Shaping a minibinder for a PfkB family carbohydrate kinase

The surface to be covered belongs to a PfkB family carbohydrate kinase from Bacillales. It has an exposed beta strand in the middle, with helices and loops on either side. Our 63-residue minibinder pairs its first strand with that edge and lays a helix along each flank.

Target sequence: MTVIFDPNLRRKLWTEDKARRILTEQSGLADIVLPGVAEGEFLFGTSDIKEIGQSFLGLGANLAIVKLGAKGAHYFSGSENARVPGFKVERVIDPIGAGDAFAAGFITGLIENLPLKDAVVRANGFGAMVTLVKGDVEGLPERMELEQFIGQASFEDVQR

Starting binder: MPRLRVYLIGTDGRFAKRYAEQYAEAAEAEVVVLGFRPPRPGETEREFVEATRRRLRRLLRRR

Modelled complex:
């Protein structure tokens, strides 16, 4: 069994001190955490991606995948860390759900036993494609469309 | 093919459910998605985390 925690910082639900305690303790229940930079900044007071990833490992996760938005993601395991570039999209229609779609893509990679890097590539692809549709789950791309998108897309990269 | 159980905490999980179920069905795997809930009135952070632990323990024991 694998427990995956995607922190979804919702300050409206908790005071800041309660939110920090809850997110910290729930991160300790998980094998894998999928935080954004904002959650790392909130919990640890730093925007340094490597410090954020290492701090989540320090809470007890075996794998931390720090989501970088359009820049992709950076994963941290006790044996390695690496940046995985995001997919280039020309126009974001609706950013809502991109984080949940990222988690979905990563989970599908685990189900199919993809290498970690490839699971994160798929997660980035799912997150990117969801921003191209408005709103509802019914408008989401099917498996074949997602796989075609990943195979044809340009990556966001500082150096290509 | 061994079943894979994946539990997702801290999101509403609707996209994760849509895609994970589709892929899990094809792979003969099992996925359970746990959405984030708001705190109950008067619930402490410790009570909230313990409720989450209790849900995870229950899922581990039952299939």
């Amino acid at each position: 069994m694998t427990v995956i925690f995607d922190p979804n910082l919702r300050r409206k639900l908790w005071t800041e001190d309660k939110a920090r305690r809850i997110l910290t303790e729930q991160s300790g229940l998980a094998d894998i955490v999928l935080p954004g930079v904002a959650e790392g900044e909130f919990l640890f007071g730093t925007s340094d991606i490597k410090e954020i990833g290492q701090s989540f490992l320090g809470l007890g996760a075996n794998l931390a995948i720090v989501k970088l938005g359009a820049k992709g993601a950076h994963y941290f395991s006790g044996s390695e860390n690496a940046r995985v570039p995001g997919f280039k999209v020309e126009r974001v229609i609706d950013p809502i759900g991109a984080g949940d779609a990222f988690a979905a893509g990563f989970i599908t990679g685990l189900i199919e036993n993809l290498p970690l890097k490839d699971a994160v590539v798929r997660a980035n692809g799912f997150g990117a494609m969801v921003t191209l549709v408005k709103g509802d789950v019914e408008g989401l791309p099917e498996r074949m469309e997602l796989e075609q998108f990943i195979g044809q897309a340009s990556f966001e990269d500082v150096q290509r | 093919m061994p079943r894979l159980r994946v539990y997702l905490i801290g999101t509403d999980g609707r996209f994760a459910k849509r895609y994970a179920e589709q892929y899990a069905e094809a792979a003969e795997a099992e996925v359970v998605v746990l959405g984030f809930r708001p705190p109950r009135p008067g619930e402490t952070e410790r009570e909230f985390v313990e409720a989450t632990r209790r849900r995870l323990r229950r899922l581990l024991r039952r299939r």

Every structure and every shift in binding described here comes from computation, and none has been checked by experiment. Each variant edits the current lead, meaning the best binder so far, beginning with the starting design.

What happens if the binder takes Arg18 to Tyr in its first helix, with Phe48 to Arg and Leu56 to Arg in its second?

Result: The variant is predicted to weaken binding and is dropped. It cannot be placed reliably on the target, so we have only the old contacts. Arg18 forms a salt bridge with target Glu142, Phe48 rests on target Trp14 and Ile22, and Leu56 meets target Val3. Losing the bridge while putting charges on greasy surfaces is plausibly costly.

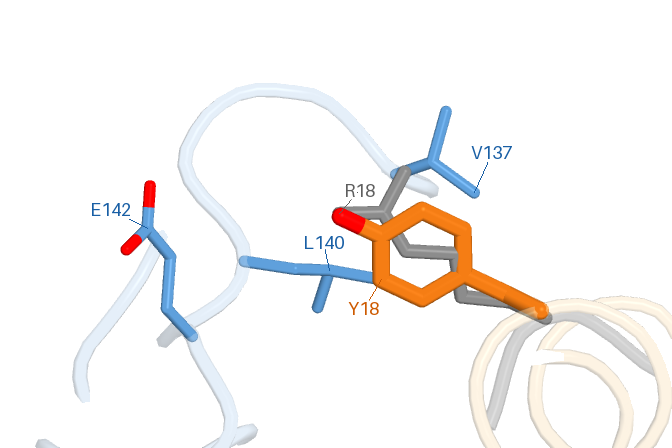
Binder Arg18 to Tyr, with the old side chain gray, the new one orange, and target Val137, Leu140 and Glu142 blue. Dashes in these pictures mark polar contacts in a single prediction; the discussion ignores those that don't recur across predictions.

What about Leu8 to Val and Ile9 to Gln in the first strand, with Pro38 to Ile in a loop?

Result: Predicted binding weakens, and we keep the starting design. There, Leu8 touches target Ile4, Ile9 covers target Val3 and Phe5, and Pro38 hardly reaches the target. No dependable complex emerges for the variant, but making this hydrophobic stretch smaller and more polar may undermine the strand pairing.

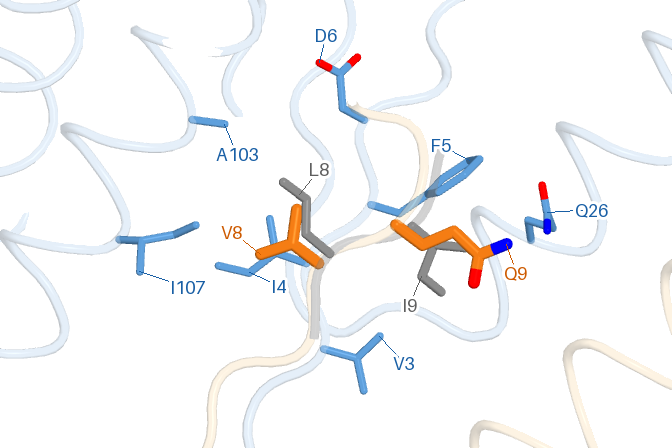
Binder Ile9 to Gln and Leu8 to Val, with target Val3, Ile4, Phe5 and Asp6.

How does Val6 to Ile in that strand fare alongside the loop edits Ala27 to Asn and Phe36 to Met?

Result: Together they are predicted to strengthen binding, and the variant becomes the current lead. Ile6 retains target Ile4 and Ile107 and, one carbon larger, also reaches target Leu110. Asn27 settles against target Ile111, which alanine only grazes, while position 36 moves from target Leu13 to Leu9. Fuller packing may explain the gain, though no single edit can claim it.

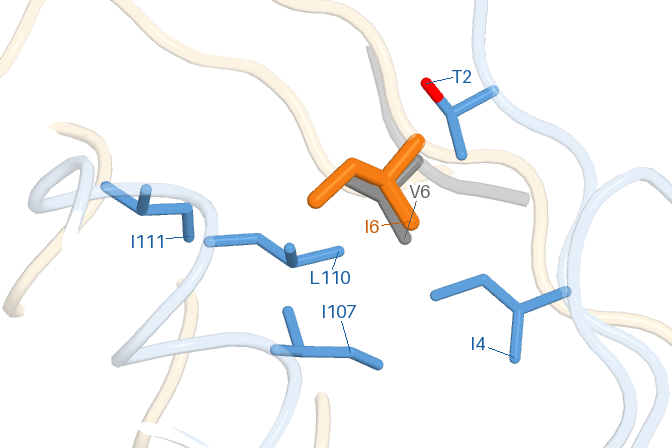
Binder Val6 to Ile, with target Ile4, Ile107 and Leu110.

What does Phe15 to Ile, near the start of the first helix, do alone?

Result: Binding is predicted to stay about the same, so the edit is not kept. Isoleucine gives up target Val130 and Val137 but holds target Gly97, Asp100, Ala101 and Leu140, and its backbone still hydrogen bonds to that aspartate. The aromatic ring appears dispensable.

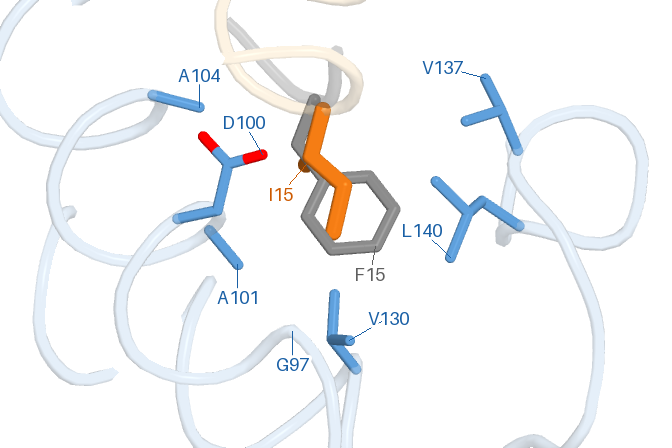
Binder Phe15 to Ile, with target Asp100, Val130, Val137 and Leu140.

And Glu45 to Ala, in the second helix?

Result: This edit is predicted to strengthen binding and is carried forward. The salt bridge to target Arg21 and the contact with target Lys18 disappear, yet alanine still lies against target Arg21 and Ile22. Exposed salt bridges often earn little because water competes for both charges, and alanine favors helices, which may be why the trade pays.

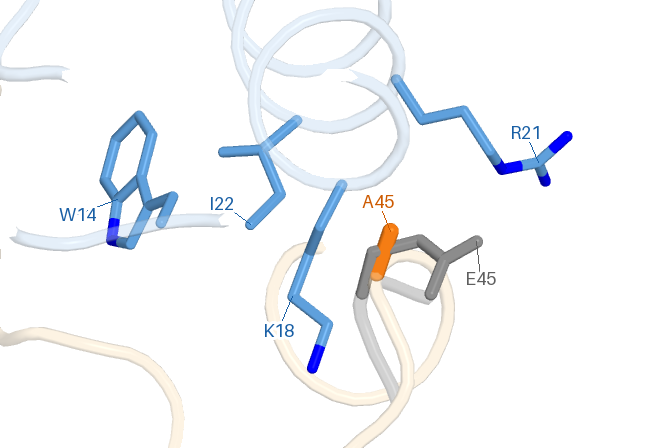
Binder Glu45 to Ala, with target Lys18, Arg21 and Ile22.

Which way do we move with Thr11 to Glu, in the loop after the first strand, and Phe48 to Tyr in the second helix?

Result: The pair is predicted to strengthen binding and joins the current lead. Position 11 exchanges a hydrogen bond to target Asp100 for one to target Asn8, and presses against target Asp6 and Asp100 despite sharing their negative charge. Position 48, previously touching only target Ile22, adds target Trp14 and Gln26. The added contacts may outweigh the repulsion.

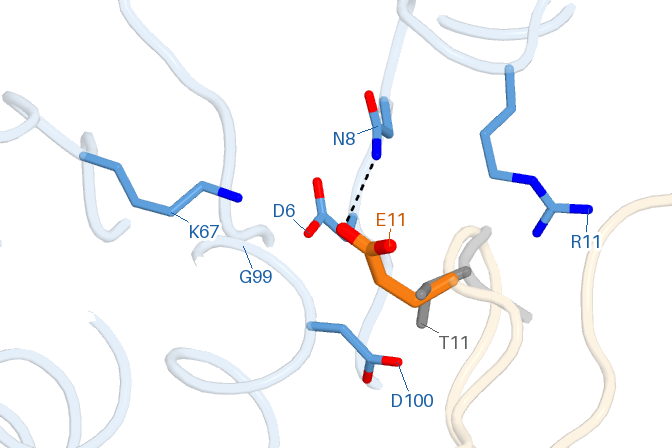
Binder Thr11 to Glu, with target Asp6, Asn8 and Asp100.

What would you expect from Asp12 to Gly, next along that loop?

Result: Predicted binding is essentially unchanged, and Asp12 stays. Glycine removes a negative charge near target Asp100, but the backbone hydrogen bonds from binder Arg14 and Phe15 to that residue also vanish. The two effects may cancel.

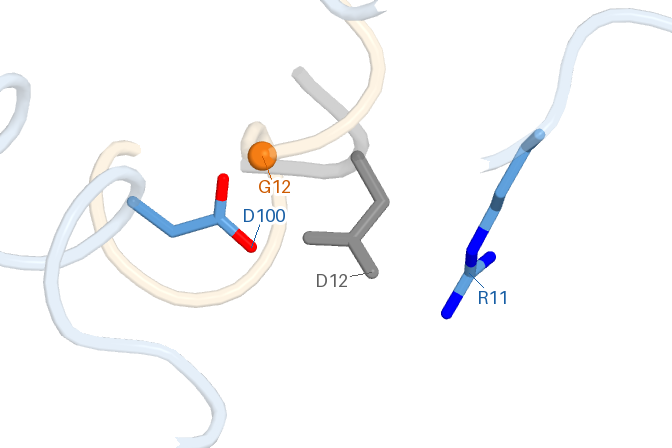
Binder Asp12 to Gly, with target Arg11 and Asp100.

How about Arg14 to Asn in the first helix, with Asn27 to Gln in the loop beyond it?

Result: These edits are predicted to weaken binding, so neither is kept. Asn14 preserves the backbone bond to target Asp100 and touches target Val137, but loses arginine's salt bridge to target Asp136. Gln27 extends from target Ile111 to Glu112 as well, and the strand pairing rearranges. The lost bridge or the altered pairing could be responsible.

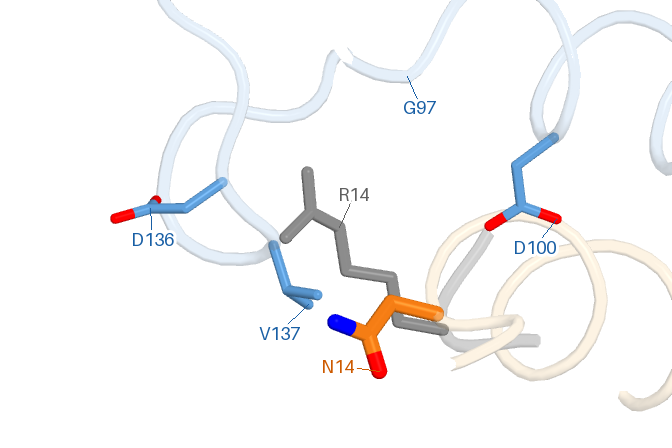
Binder Arg14 to Asn, with target Asp100, Asp136 and Val137.

What if Phe15 to Ile returns, now with the loop edit Gly10 to Lys?

Result: Stronger binding is predicted, and both edits enter the current lead. Where glycine makes little contact, Lys10 lies against target Asp6 and Asp100, forming a salt bridge with the former. Binder Glu11 also gains a bridge to target Arg10, while Ile15 again gives up target Val130. Since Phe15 to Ile alone was neutral in an earlier lead, the positive charge in this acidic patch is the likelier cause.

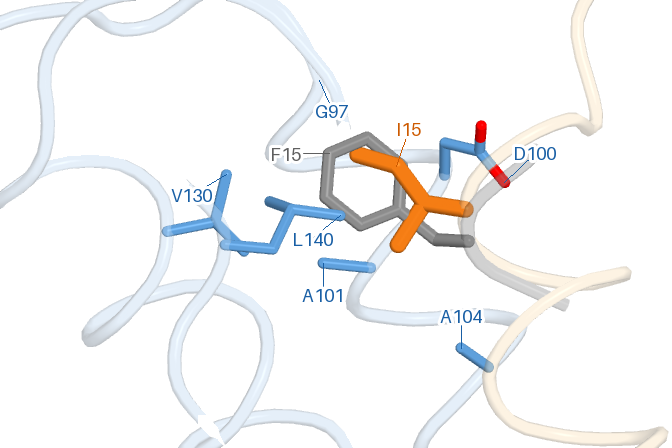
Binder Phe15 to Ile, with target Gly97, Asp100, Ala101 and Val130.

Where do Leu8 to Asn in the first strand and Arg18 to Glu in the first helix take us?

Result: The variant is predicted to weaken binding greatly and is set aside. Leu8 sits on target Ile4 and Ile107, whereas polar Asn8 finds no lasting partner. Glu18 cannot donate arginine's hydrogen bond to the backbone of target Val137. The binder shifts, and its Ile6 loses target Ile4 and Ile107 too, suggesting that the disruption spreads.

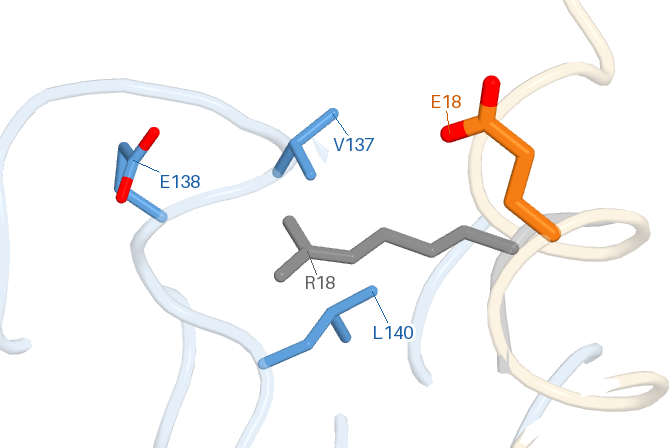
Binder Arg18 to Glu, with target Val137, Glu138 and Leu140.

What follows from Met36 to Pro in a loop, with Ala45 to Trp and Thr52 to Phe in the second helix?

Result: Binding is predicted to weaken, leaving the current lead in place. Trp45 spreads from target Arg21 onto Trp14, Lys18 and Ile22. However, Pro36 abandons methionine's contacts with target Phe5, Leu9 and Trp14, and Phe52 lacks the hydroxyl to hydrogen bond with target Gln26. The extra bulk apparently fails to compensate.

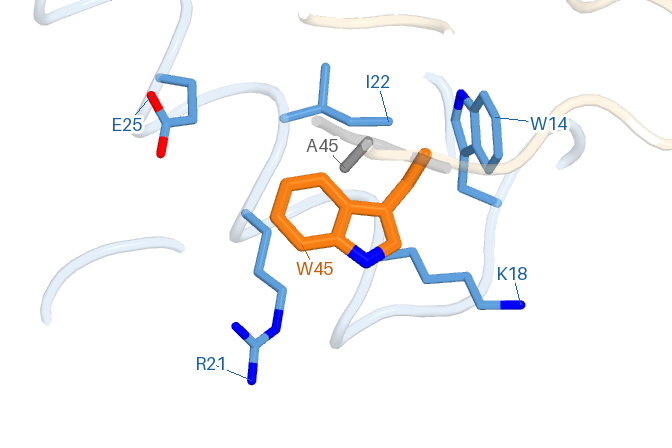
Binder Ala45 to Trp, with target Trp14, Lys18, Arg21 and Ile22.

What of Pro39 to Val in the same loop, with Leu56 to Ala in the second helix?

Result: A large loss of binding is predicted, and both edits are discarded. Val39 keeps target Trp14 but loses target Lys18. Ala56 falls short of target Val3 and Leu29, which leucine spans, and binder Thr52 loses its bond to target Gln26. Removing a hydrophobic support and a rigid proline together may loosen this flank.

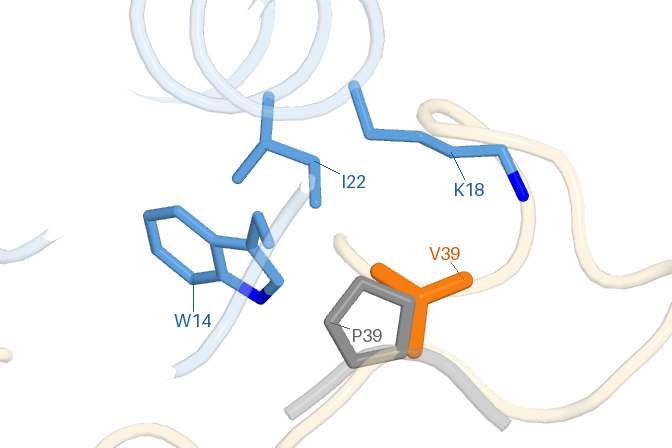
Binder Pro39 to Val, with target Trp14, Lys18 and Ile22.

How does the binder respond to Tyr7 to Met in the first strand, Asp12 to Tyr in the following loop and Thr52 to His in the second helix?

Result: This combination is predicted to weaken binding sharply and is not adopted. Met7 maintains the backbone pairing but loses the ring's contact with target Met1. His52 still hydrogen bonds to target Gln26 but no longer nestles against it or target Leu29. Tyr12 gains a hydrogen bond to target Arg10, seemingly too little to offset the lost packing.

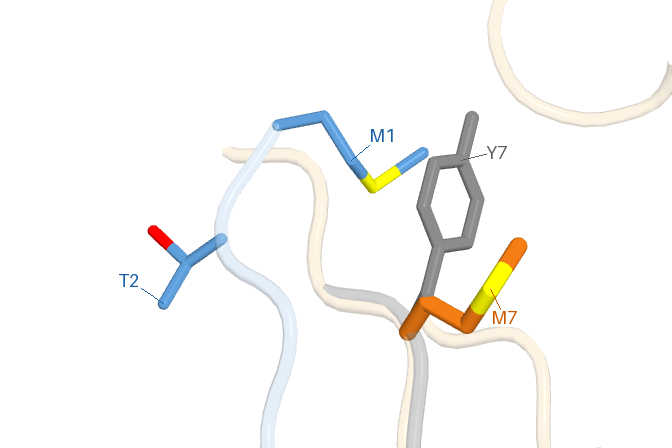
Binder Tyr7 to Met, with target Met1 and Thr2.

What comes of Gly13 to Ala just before the first helix, Ala20 to Gly within it and Leu60 to Ala in the second?

Result: The three are predicted to strengthen binding, and the variant becomes the current lead. Positions 13 and 20 only brush the target before and after, and position 60 keeps target Met1, so their contacts do not explain the gain. Binder Lys10 and Ala16 both pick up target Ala103, which may reflect closer seating.

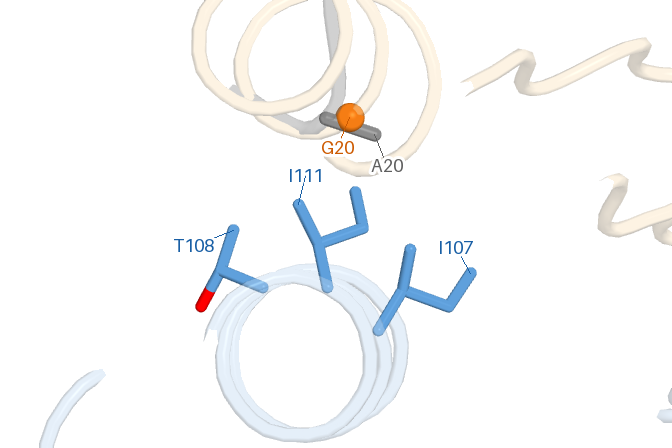
Binder Ala20 to Gly, with target Ile107, Thr108 and Ile111.

What is the effect of Leu8 to Ile in the first strand, with the loop edit Pro38 to Arg?

Result: Predicted binding holds roughly level, and the current lead stands. Ile8 covers target Ile4 and Ile107 as leucine does, so either hydrophobic shape seems acceptable. Pro38 only skims target Trp14, and Arg38 makes no consistent contact.

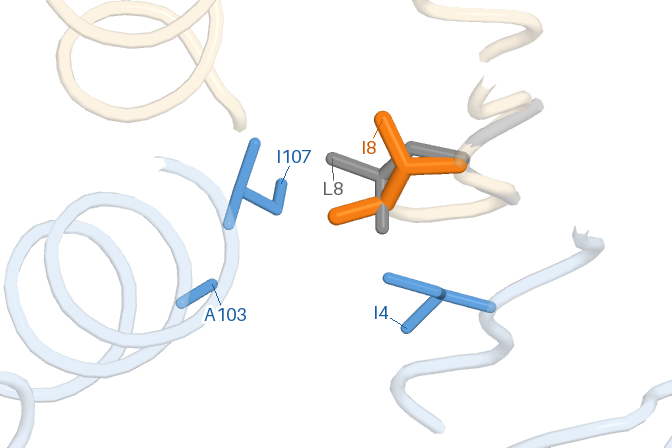
Binder Leu8 to Ile, with target Ile4, Ala103 and Ile107.

And Arg5 to His in the first strand, Lys10 to Leu in the loop and Ile15 to Val in the first helix?

Result: The variant is predicted to weaken binding and is dropped. His5 retains the backbone bond to target Thr2. Leu10 stays beside target Asp6 and Asp100 but loses the salt bridge and target Ala103, while the shorter Val15 loses target Gly97. Leaving the acidic patch without its positive partner is one plausible cause.

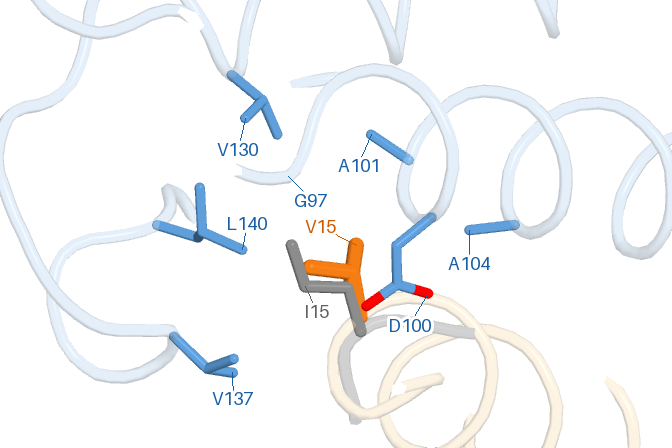
Binder Ile15 to Val, with target Gly97, Asp100, Ala101 and Leu140.

The best design overall is therefore the current lead, predicted to bind far more strongly than the start. It carries Val6 to Ile, Gly10 to Lys, Thr11 to Glu, Gly13 to Ala, Phe15 to Ile, Ala20 to Gly, Ala27 to Asn, Phe36 to Met, Glu45 to Ala, Phe48 to Tyr and Leu60 to Ala.

Final binder: MPRLRIYLIKEDARIAKRYGEQYAEANEAEVVVLGMRPPRPGETAREYVEATRRRLRRLARRR

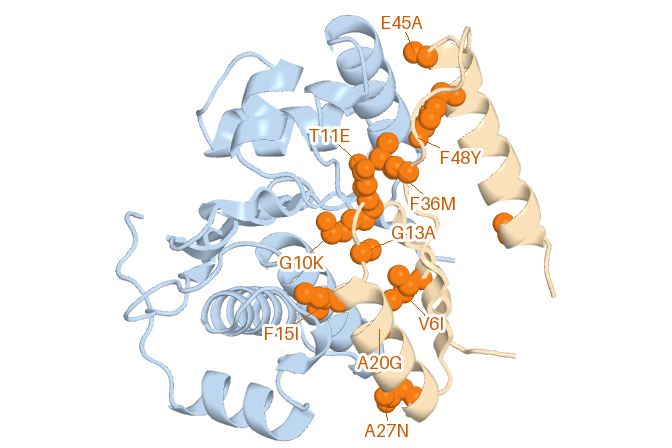
The whole final complex, with the target pale blue, the binder pale orange and side chains that differ from the start as orange spheres.

So what does this target want? The predictions favor a binder strand paired with target Thr2, Ile4 and Asp6, bearing hydrophobic side chains at binder positions 6, 8 and 9 and tyrosine at 7. In the next loop they favor complementary charges: lysine at 10 for target Asp6, and acidic residues at 11 and 12 facing target Arg10.

Along the first helix, the favored binder has arginines at 14 and 18 beside target Val137, isoleucine or phenylalanine at 15, and tyrosines at 19 and 23, which make broad contacts but were never varied. On the other flank it has methionine at 36, alanine at 45, an aromatic ring at 48 over target Ile22, threonine at 52 for target Gln26, and leucine at 56 across target Val3 and Leu29.

The predictions discourage polar or charged replacements at binder positions 8, 9 and 56, a charge at 48, shrinking 56, and giving up the arginines at 14 and 18. These warnings all come from combined edits, so each is an inference about its position.